Mutating a minibinder against a pyruvate/ketoisovalerate oxidoreductase domain

The target was a bacterial pyruvate/ketoisovalerate oxidoreductase catalytic domain-containing protein.

Target sequence: MTDCKLLIAGLGGQGVVFLSRLIGQTALLAGDDFITYESHGMAMRGGSVSSQVKIGQYNSPLIGQNSADILLVLAAKEYERNHHFLKPGGLALVNSETAITDLAQECQVNATGLAVTHNLTKAINLVFCGWAAEHPTFPYSFTQVQRAVETMAASPAIKTANLKALEVGRSQFQ

Starting binder sequence: MSEAEKKKEKILKKMKKQIKKKKLDLKVEGAKLDEKLGTFYFNFYYPNSKDGVKFTIPFDTNQKTPFPFEE

Computed backbone of the complex, before any changes:
Amino acid sequence: MTDCKLLIAGLGGQGVVFLSRLIGQTALLAGDDFITYESHGMAMRGGSVSSQVKIGQYNSPLIGQNSADILLVLAAKEYERNHHFLKPGGLALVNSETAITDLAQECQVNATGLAVTHNLTKAINLVFCGWAAEHPTFPYSFTQVQRAVETMAASPAIKTANLKALEVGRSQFQ
Amino acid sequence: MSEAEKKKEKILKKMKKQIKKKKLDLKVEGAKLDEKLGTFYFNFYYPNSKDGVKFTIPFDTNQKTPFPFEE
């Protein structure tokens, strides 16, 4: 009976939508109910993308101010734009190429640089997710996320690359 | 029409009624399902800004009145 409100934020092309679909599939395979919401501000802001995932018994996908349990951020500049969604005591996990001084070290990772090092630049979102899934507050285990990746893969080559990306990310969690 | 397709259309009809009742500035783009992934997808857009919105729910959802913009 998982109950979790997640907001995923980033820029166009970073795989925000895929990551929200992955979390939704993870919930489905776990037997949990969910609803997702995907939006982007391309007409207004030129490339901001967000998605909201509510796991549990919810009729509306929308997460109000100070309401999200977890904020997953794929572009550091989108952190400040979306921080107001995070509830007091909530968990923000941020992909940043440079250290964010006001964020604990265990809440940030350079998944972009790690993906470049491992020749996984098309799967930065999965590197980030593999790291994020090791946090105790994350709603599903790494293995549950891994199974969802296997289910969603469009080809064996994509499956192999995405599973490798998850493992690379997992290895960075302390 | 499959049982999943019938449920999709029923949910879409409910969403359309709520959009009209709440006087939301949204247009329906479409609805589809993915039998492999076991999910419904509902697509809308704001006519004035080009912003698109998409909702995903599982086939076996227990949500009684899914409505995209209110709790």

All structures and binding outcomes described here were predicted from models of the binder with its target, and none was measured.

1. The first variant was P58G/E71V. The binder's P58, on its third strand, had rested against target L28 and F34, while its loop residue E71 formed a salt bridge with target K54. The variant ranked better and became the working design. G58 made backbone hydrogen bonds with target T36, and V71 had no lasting contact. The pose shifted, with binder K54 now pairing with target H40 instead of E38. Proline lacks a backbone NH, so its removal probably allowed the strands to pair in a new register, although the two mutations were not tested separately.

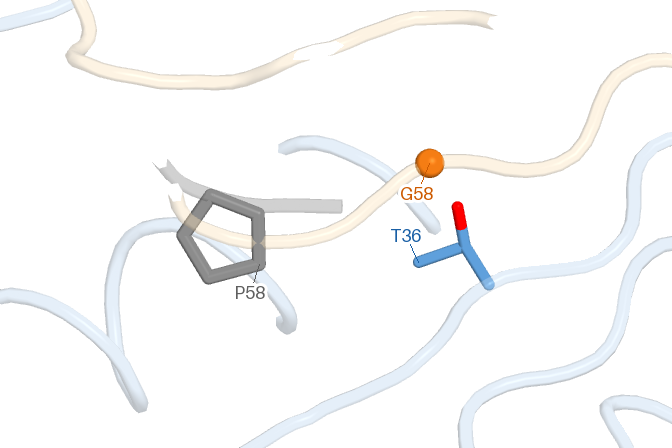
P58G beside target T36, with the earlier binder overlaid on the new pose; old side chains are gray, new ones orange and target residues blue. Here and below, any dashes link polar atoms that lie close in one sampled model; some don't hold up in repeat predictions, and the text doesn't count them.

2. In L37T/T39S/P68K, the binder's loop residue L37 had contacted target Q25, T151 and M152. Its T39, on the second strand, had grazed target Q25, L28 and F34, and its loop residue P68 had leaned on target P61. This combination ranked far worse. T37 retained only Q25, S39 remained marginal, and K68 bonded to the backbone of target N59. Lost nonpolar contact at position 37 was one plausible cause.

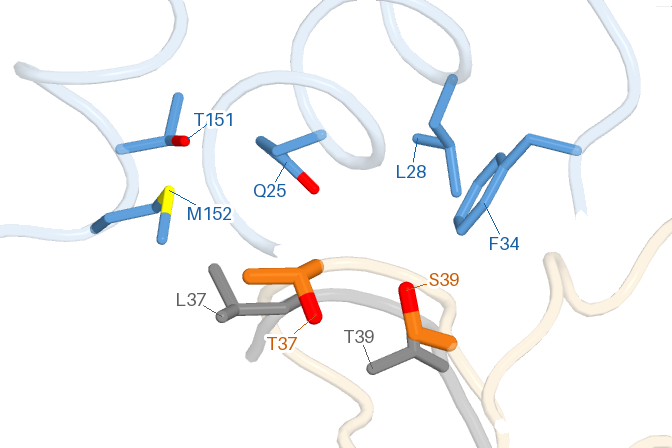
L37T and T39S with target Q25, L28, F34, T151 and M152.

3. D51Y/F55Y/D60E changed a binder loop residue that brushed target M42 and two third-strand residues: F55, against target Y37, and D60, against target L28 and F34. Binding was predicted to be severely impaired. Y51 stayed peripheral and Y55 added contact with target S39, but E60 gave up both nonpolar neighbors and lay near target D33. Repulsion between the carboxylates may have contributed.

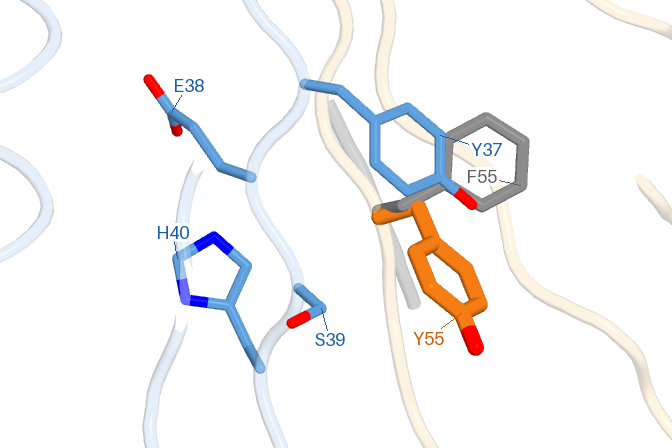
F55Y with target Y37, E38, S39 and H40.

4. L37E/T39K/P66A replaced the binder's L37, which met target Q25, T151 and M152, the lightly engaged T39, and P66, a loop residue touching target I35 and N59. The result ranked far below the working design. K39 hydrogen-bonded to target Q25, but E37 only skimmed the surface and A66 made no consistent contact. The new bond apparently could not compensate for two lost nonpolar contacts and added charges near a partly hydrophobic patch.

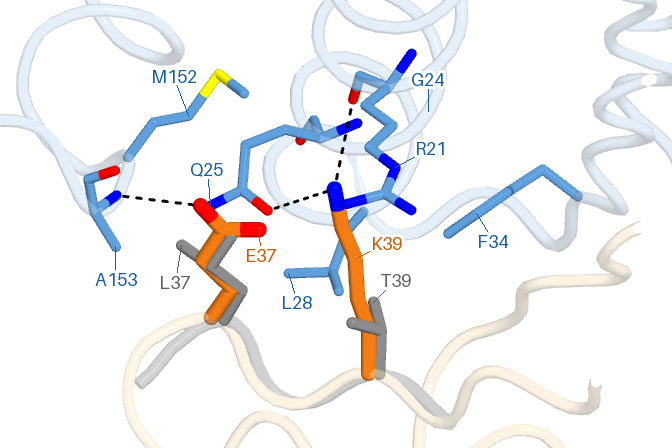
L37E and T39K among target residues including Q25, L28, F34 and M152.

5. F55M exchanged the binder ring lying against target Y37 for a flexible side chain. This mutation ranked worse. M55 still reached Y37, although binder P68 lost contact with target P61. A flat, rigid ring probably complemented the tyrosine better than methionine did.

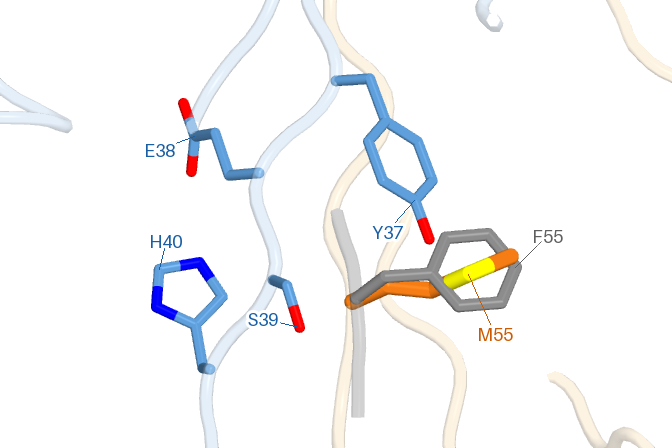
F55M with target Y37, E38, S39 and H40.

6. L37Q placed an amide where the binder's leucine had met target Q25, T151 and M152. It was predicted to impair binding. Q37 kept Q25 and M152 but lost T151. As a lone mutation, it gave direct evidence that leucine suited this site, probably because a polar amide gains less from lying against methionine.

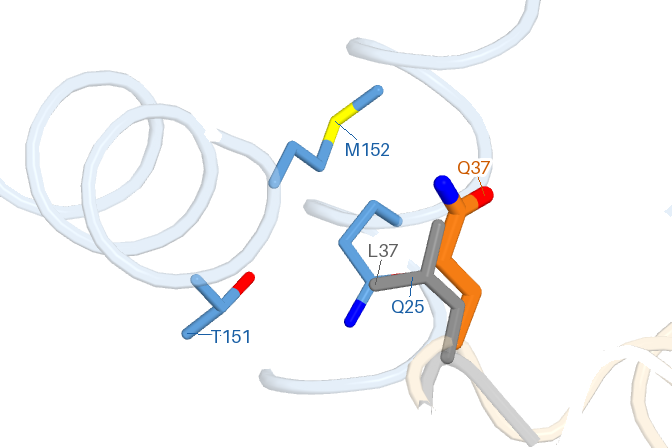
L37Q with target Q25, T151 and M152.

7. L37G/G58I removed the same leucine side chain and enlarged the binder glycine bonded to target T36. The pair ranked much worse. G37 merely brushed target L28. I58 kept its backbone pairing with T36 and reached target E38, but lost the additional hydrogen bond to T36, and binder Y41 parted from target R21. Either the vacancy at 37 or the bulk at 58 could have been responsible.

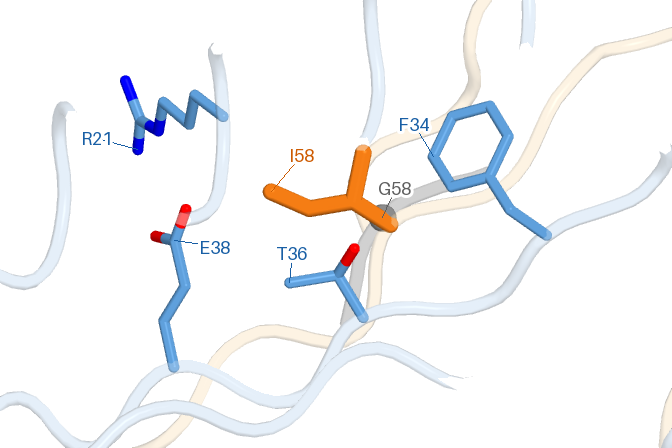
G58I with target R21, F34, T36 and E38.

8. F55K/I57K put lysines on the binder's third strand, where F55 had touched target Y37 and I57 had touched target I35 and P61. The variant ranked far worse. It could not be placed reliably on the target, so no new contacts could be assigned. Burying two charges against this largely nonpolar surface would probably have been costly.

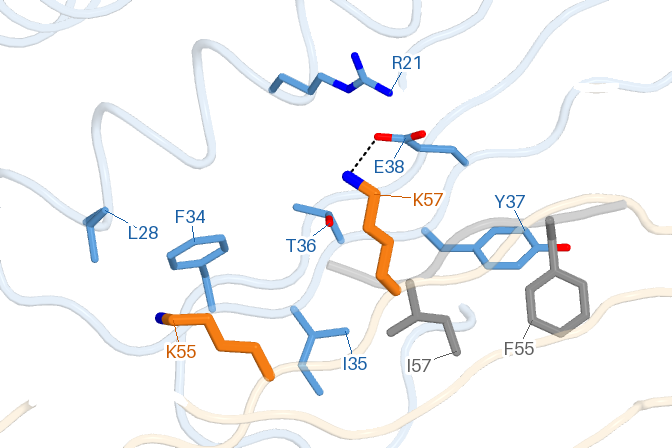
F55K and I57K with target residues including I35, T36 and Y37.

9. The next variant was K54M/T56N/T65N. The binder's K54 had paired through its backbone with target H40, T56 had paired with target E38 and hydrogen-bonded to H40, and loop residue T65 had scarcely reached target N59. Together the mutations were predicted to impair binding greatly. Both backbone pairings survived, but N56 lost the bond to H40 and N65 had no stable partner. Threonine's hydroxyl and its preference for strands may both have mattered.

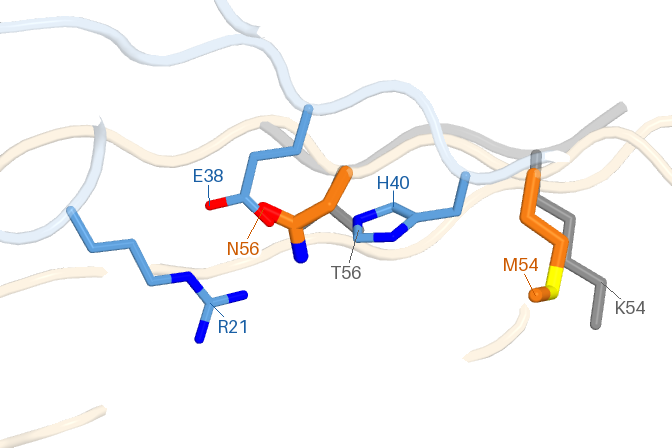
T56N and K54M with target R21, E38 and H40.

10. T39K alone lengthened and charged the binder residue that had grazed target Q25, L28 and F34. It ranked far worse. In a different pose, K39 formed a salt bridge with target D33 and hydrogen bonds to the backbone of target G31 and D32. Lysine seemed to fit poorly in the original arrangement, and its attractive new contacts did not make up for the displacement.

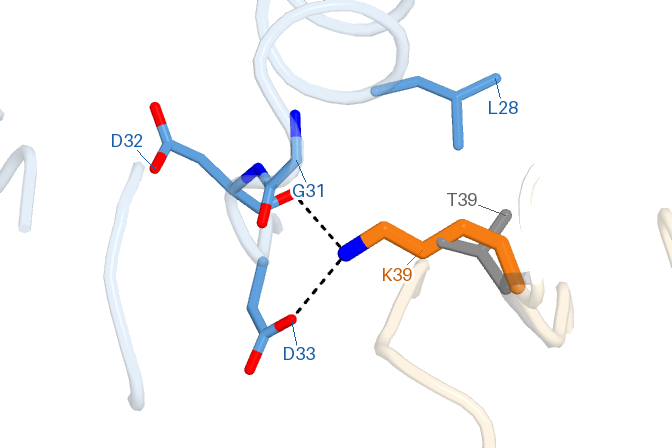
T39K with target L28, G31, D32 and D33, the earlier binder overlaid on the new pose.

11. T56D/P68A altered the binder threonine bonded to target E38 and H40, and the proline against target P61. A large impairment of binding was predicted. D56 kept both hydrogen bonds but brought its negative charge close to E38, while A68 traded P61 for a backbone bond with target N59. Repulsion was a likely factor, though it could not explain the earlier result with neutral N56.

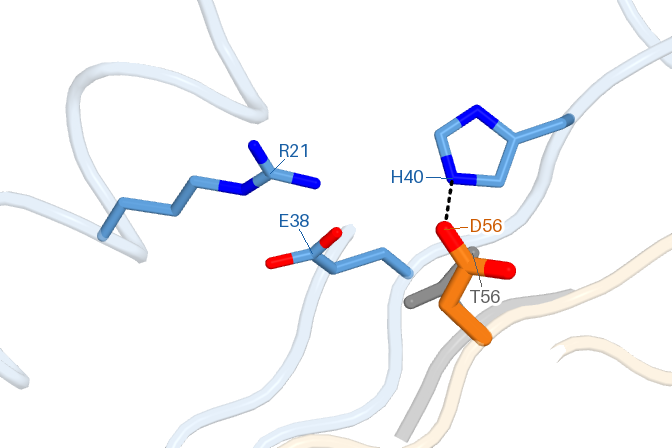
T56D with target R21, E38 and H40.

12. L37Y/D51Y/T65I enlarged the binder leucine beside target Q25, T151 and M152, along with two residues that only skimmed target M42 and N59. This variant ranked much worse. Y37 on the binder lost T151 but bonded to the backbone of M152, Y51 settled against M42, and I65 stayed marginal. The contacts did not clearly explain so large a decline.

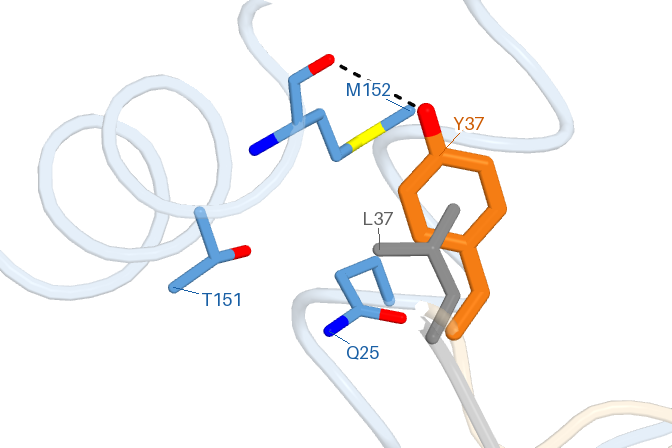
L37Y with target Q25, T151 and M152.

13. Q63Y replaced a binder loop residue that touched target D33 and hydrogen-bonded to the backbone of target F34. The ranking was essentially unchanged, and the working design kept Q63. Y63 spread across target D33, F34 and I35 and bonded to the backbone of target Y58, while binder P66 lost target I35 and N59. The gains and losses may have canceled.

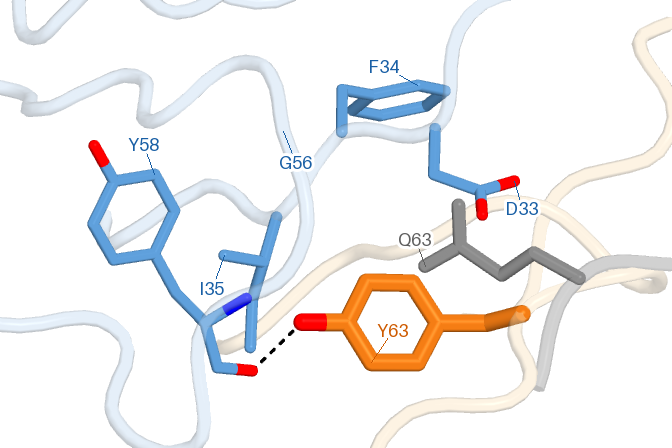
Q63Y with target D33, F34, I35, G56 and Y58.

14. P68L changed the binder proline resting on target P61. It was predicted to improve binding and joined the working design. L68 itself made only slight contact with target P61 and L62. Elsewhere, binder T39 gained a hydrogen bond to target Q25, and binder D60 gained one to the backbone of target F34. Both bonds had also appeared in poorer variants, so the contacts left the benefit largely unexplained.

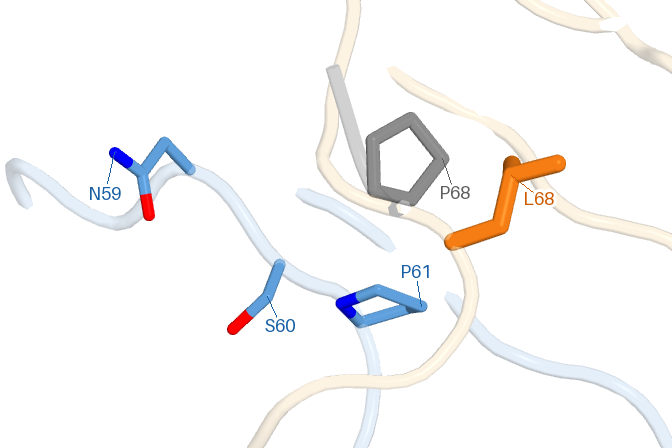
P68L with target N59, S60 and P61.

15. In G38Q/T39A/I57V, the binder's second-strand G38 had grazed target L28, T39 had bonded to target Q25 and touched F34, and I57 had contacted target I35 and P61. The variant ranked better, and all three mutations were carried forward. Q38 and A39 touched the target only lightly, and V57 kept P61 alone. These sparser contacts did not explain the gain. Smaller side chains at 39 and 57 may have eased the fit, or replacing glycine may have steadied the strand.

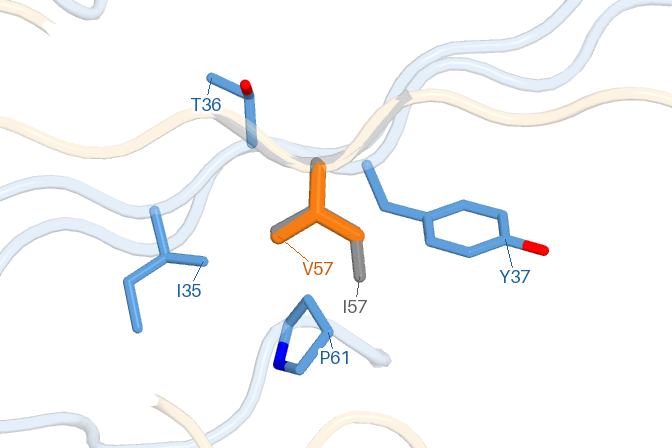
I57V with target I35, T36, Y37 and P61.

16. D60P removed a binder aspartate that contacted target L28, D33 and F34 and hydrogen-bonded to the F34 backbone, despite sharing the charge of D33. It ranked worse. P60 kept L28 and F34 but lost the hydrogen bond, and binder E70 and V71 lost their bonds to target S60. Proline's restricted backbone and lack of a polar side chain apparently cost more than relief from repulsion returned.

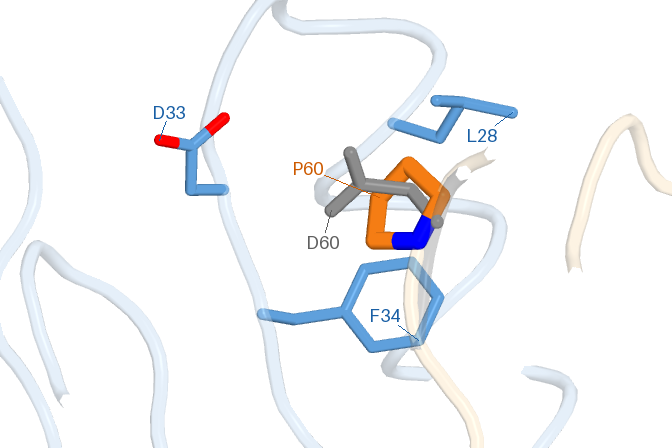
D60P with target L28, D33 and F34.

17. D51L/D60P combined that replacement of D60 with a change to the binder aspartate that brushed target M42. This pair was also predicted to impair binding. The binder took a different pose, with L51 pairing with the backbone of target H40 and G41, and P60 lying against target G31. The leucine did not rescue the proline, consistent with D60 helping to hold the strand in place.

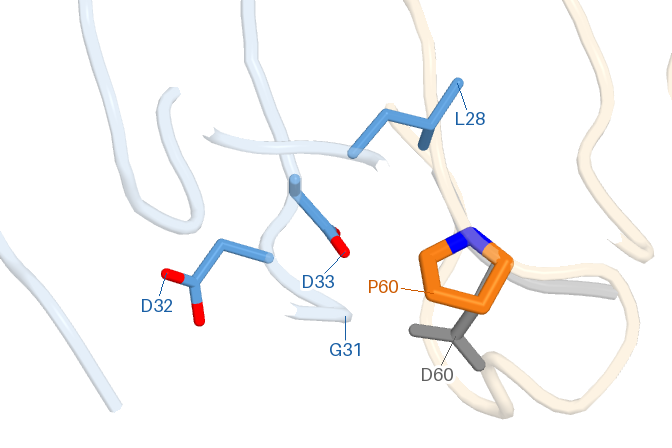
D60P with target L28, G31, D32 and D33, the earlier binder overlaid on the new pose.

The best design overall was variant 15, carrying G38Q/T39A/I57V/P58G/P68L/E71V. It ranked far better than the starting design, and its interface was predicted with confidence.

Final binder sequence: MSEAEKKKEKILKKMKKQIKKKKLDLKVEGAKLDEKLQAFYFNFYYPNSKDGVKFTVGFDTNQKTPFLFEV

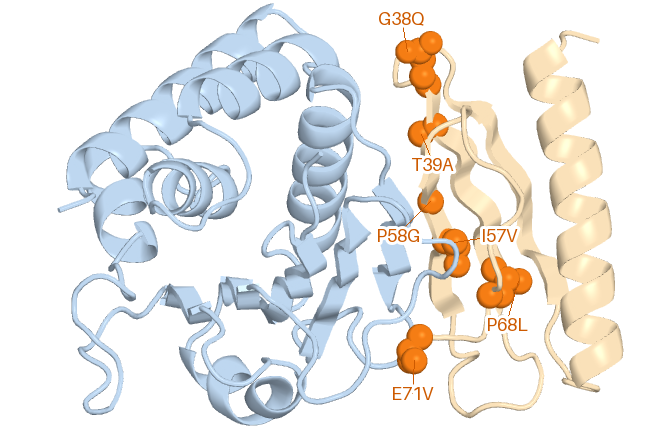
The final complex, with the target pale blue, the binder pale orange and side chains that differ from the start as orange spheres.

For this target, the predictions favored a binder strand paired with the target's backbone, with binder K54, T56 and G58 opposite target H40, E38 and T36. They favored neutral threonine at 56 and glycine at 58, though neither was tested alone. Between and beside these positions, nonpolar binder side chains covered the target: aromatic F55 on Y37, compact V57 on P61 and F59 on I35.

Flanking that strand, the predictions favored leucine at binder position 37, against target Q25 and M152, a small residue at 39, and aspartate at 60, bonded to the target's F34 backbone. Binder position 63 tolerated glutamine or tyrosine, and leucine was preferred to proline at 68, in a tail that lay along the target's N59 to G64 loop. The changes to avoid were proline at 60 and probably at 58, lysine at 39, and, on the evidence of combined mutations, charges at 37 and 55 to 57. Added salt bridges or hydrogen bonds did not by themselves signal better predicted binding.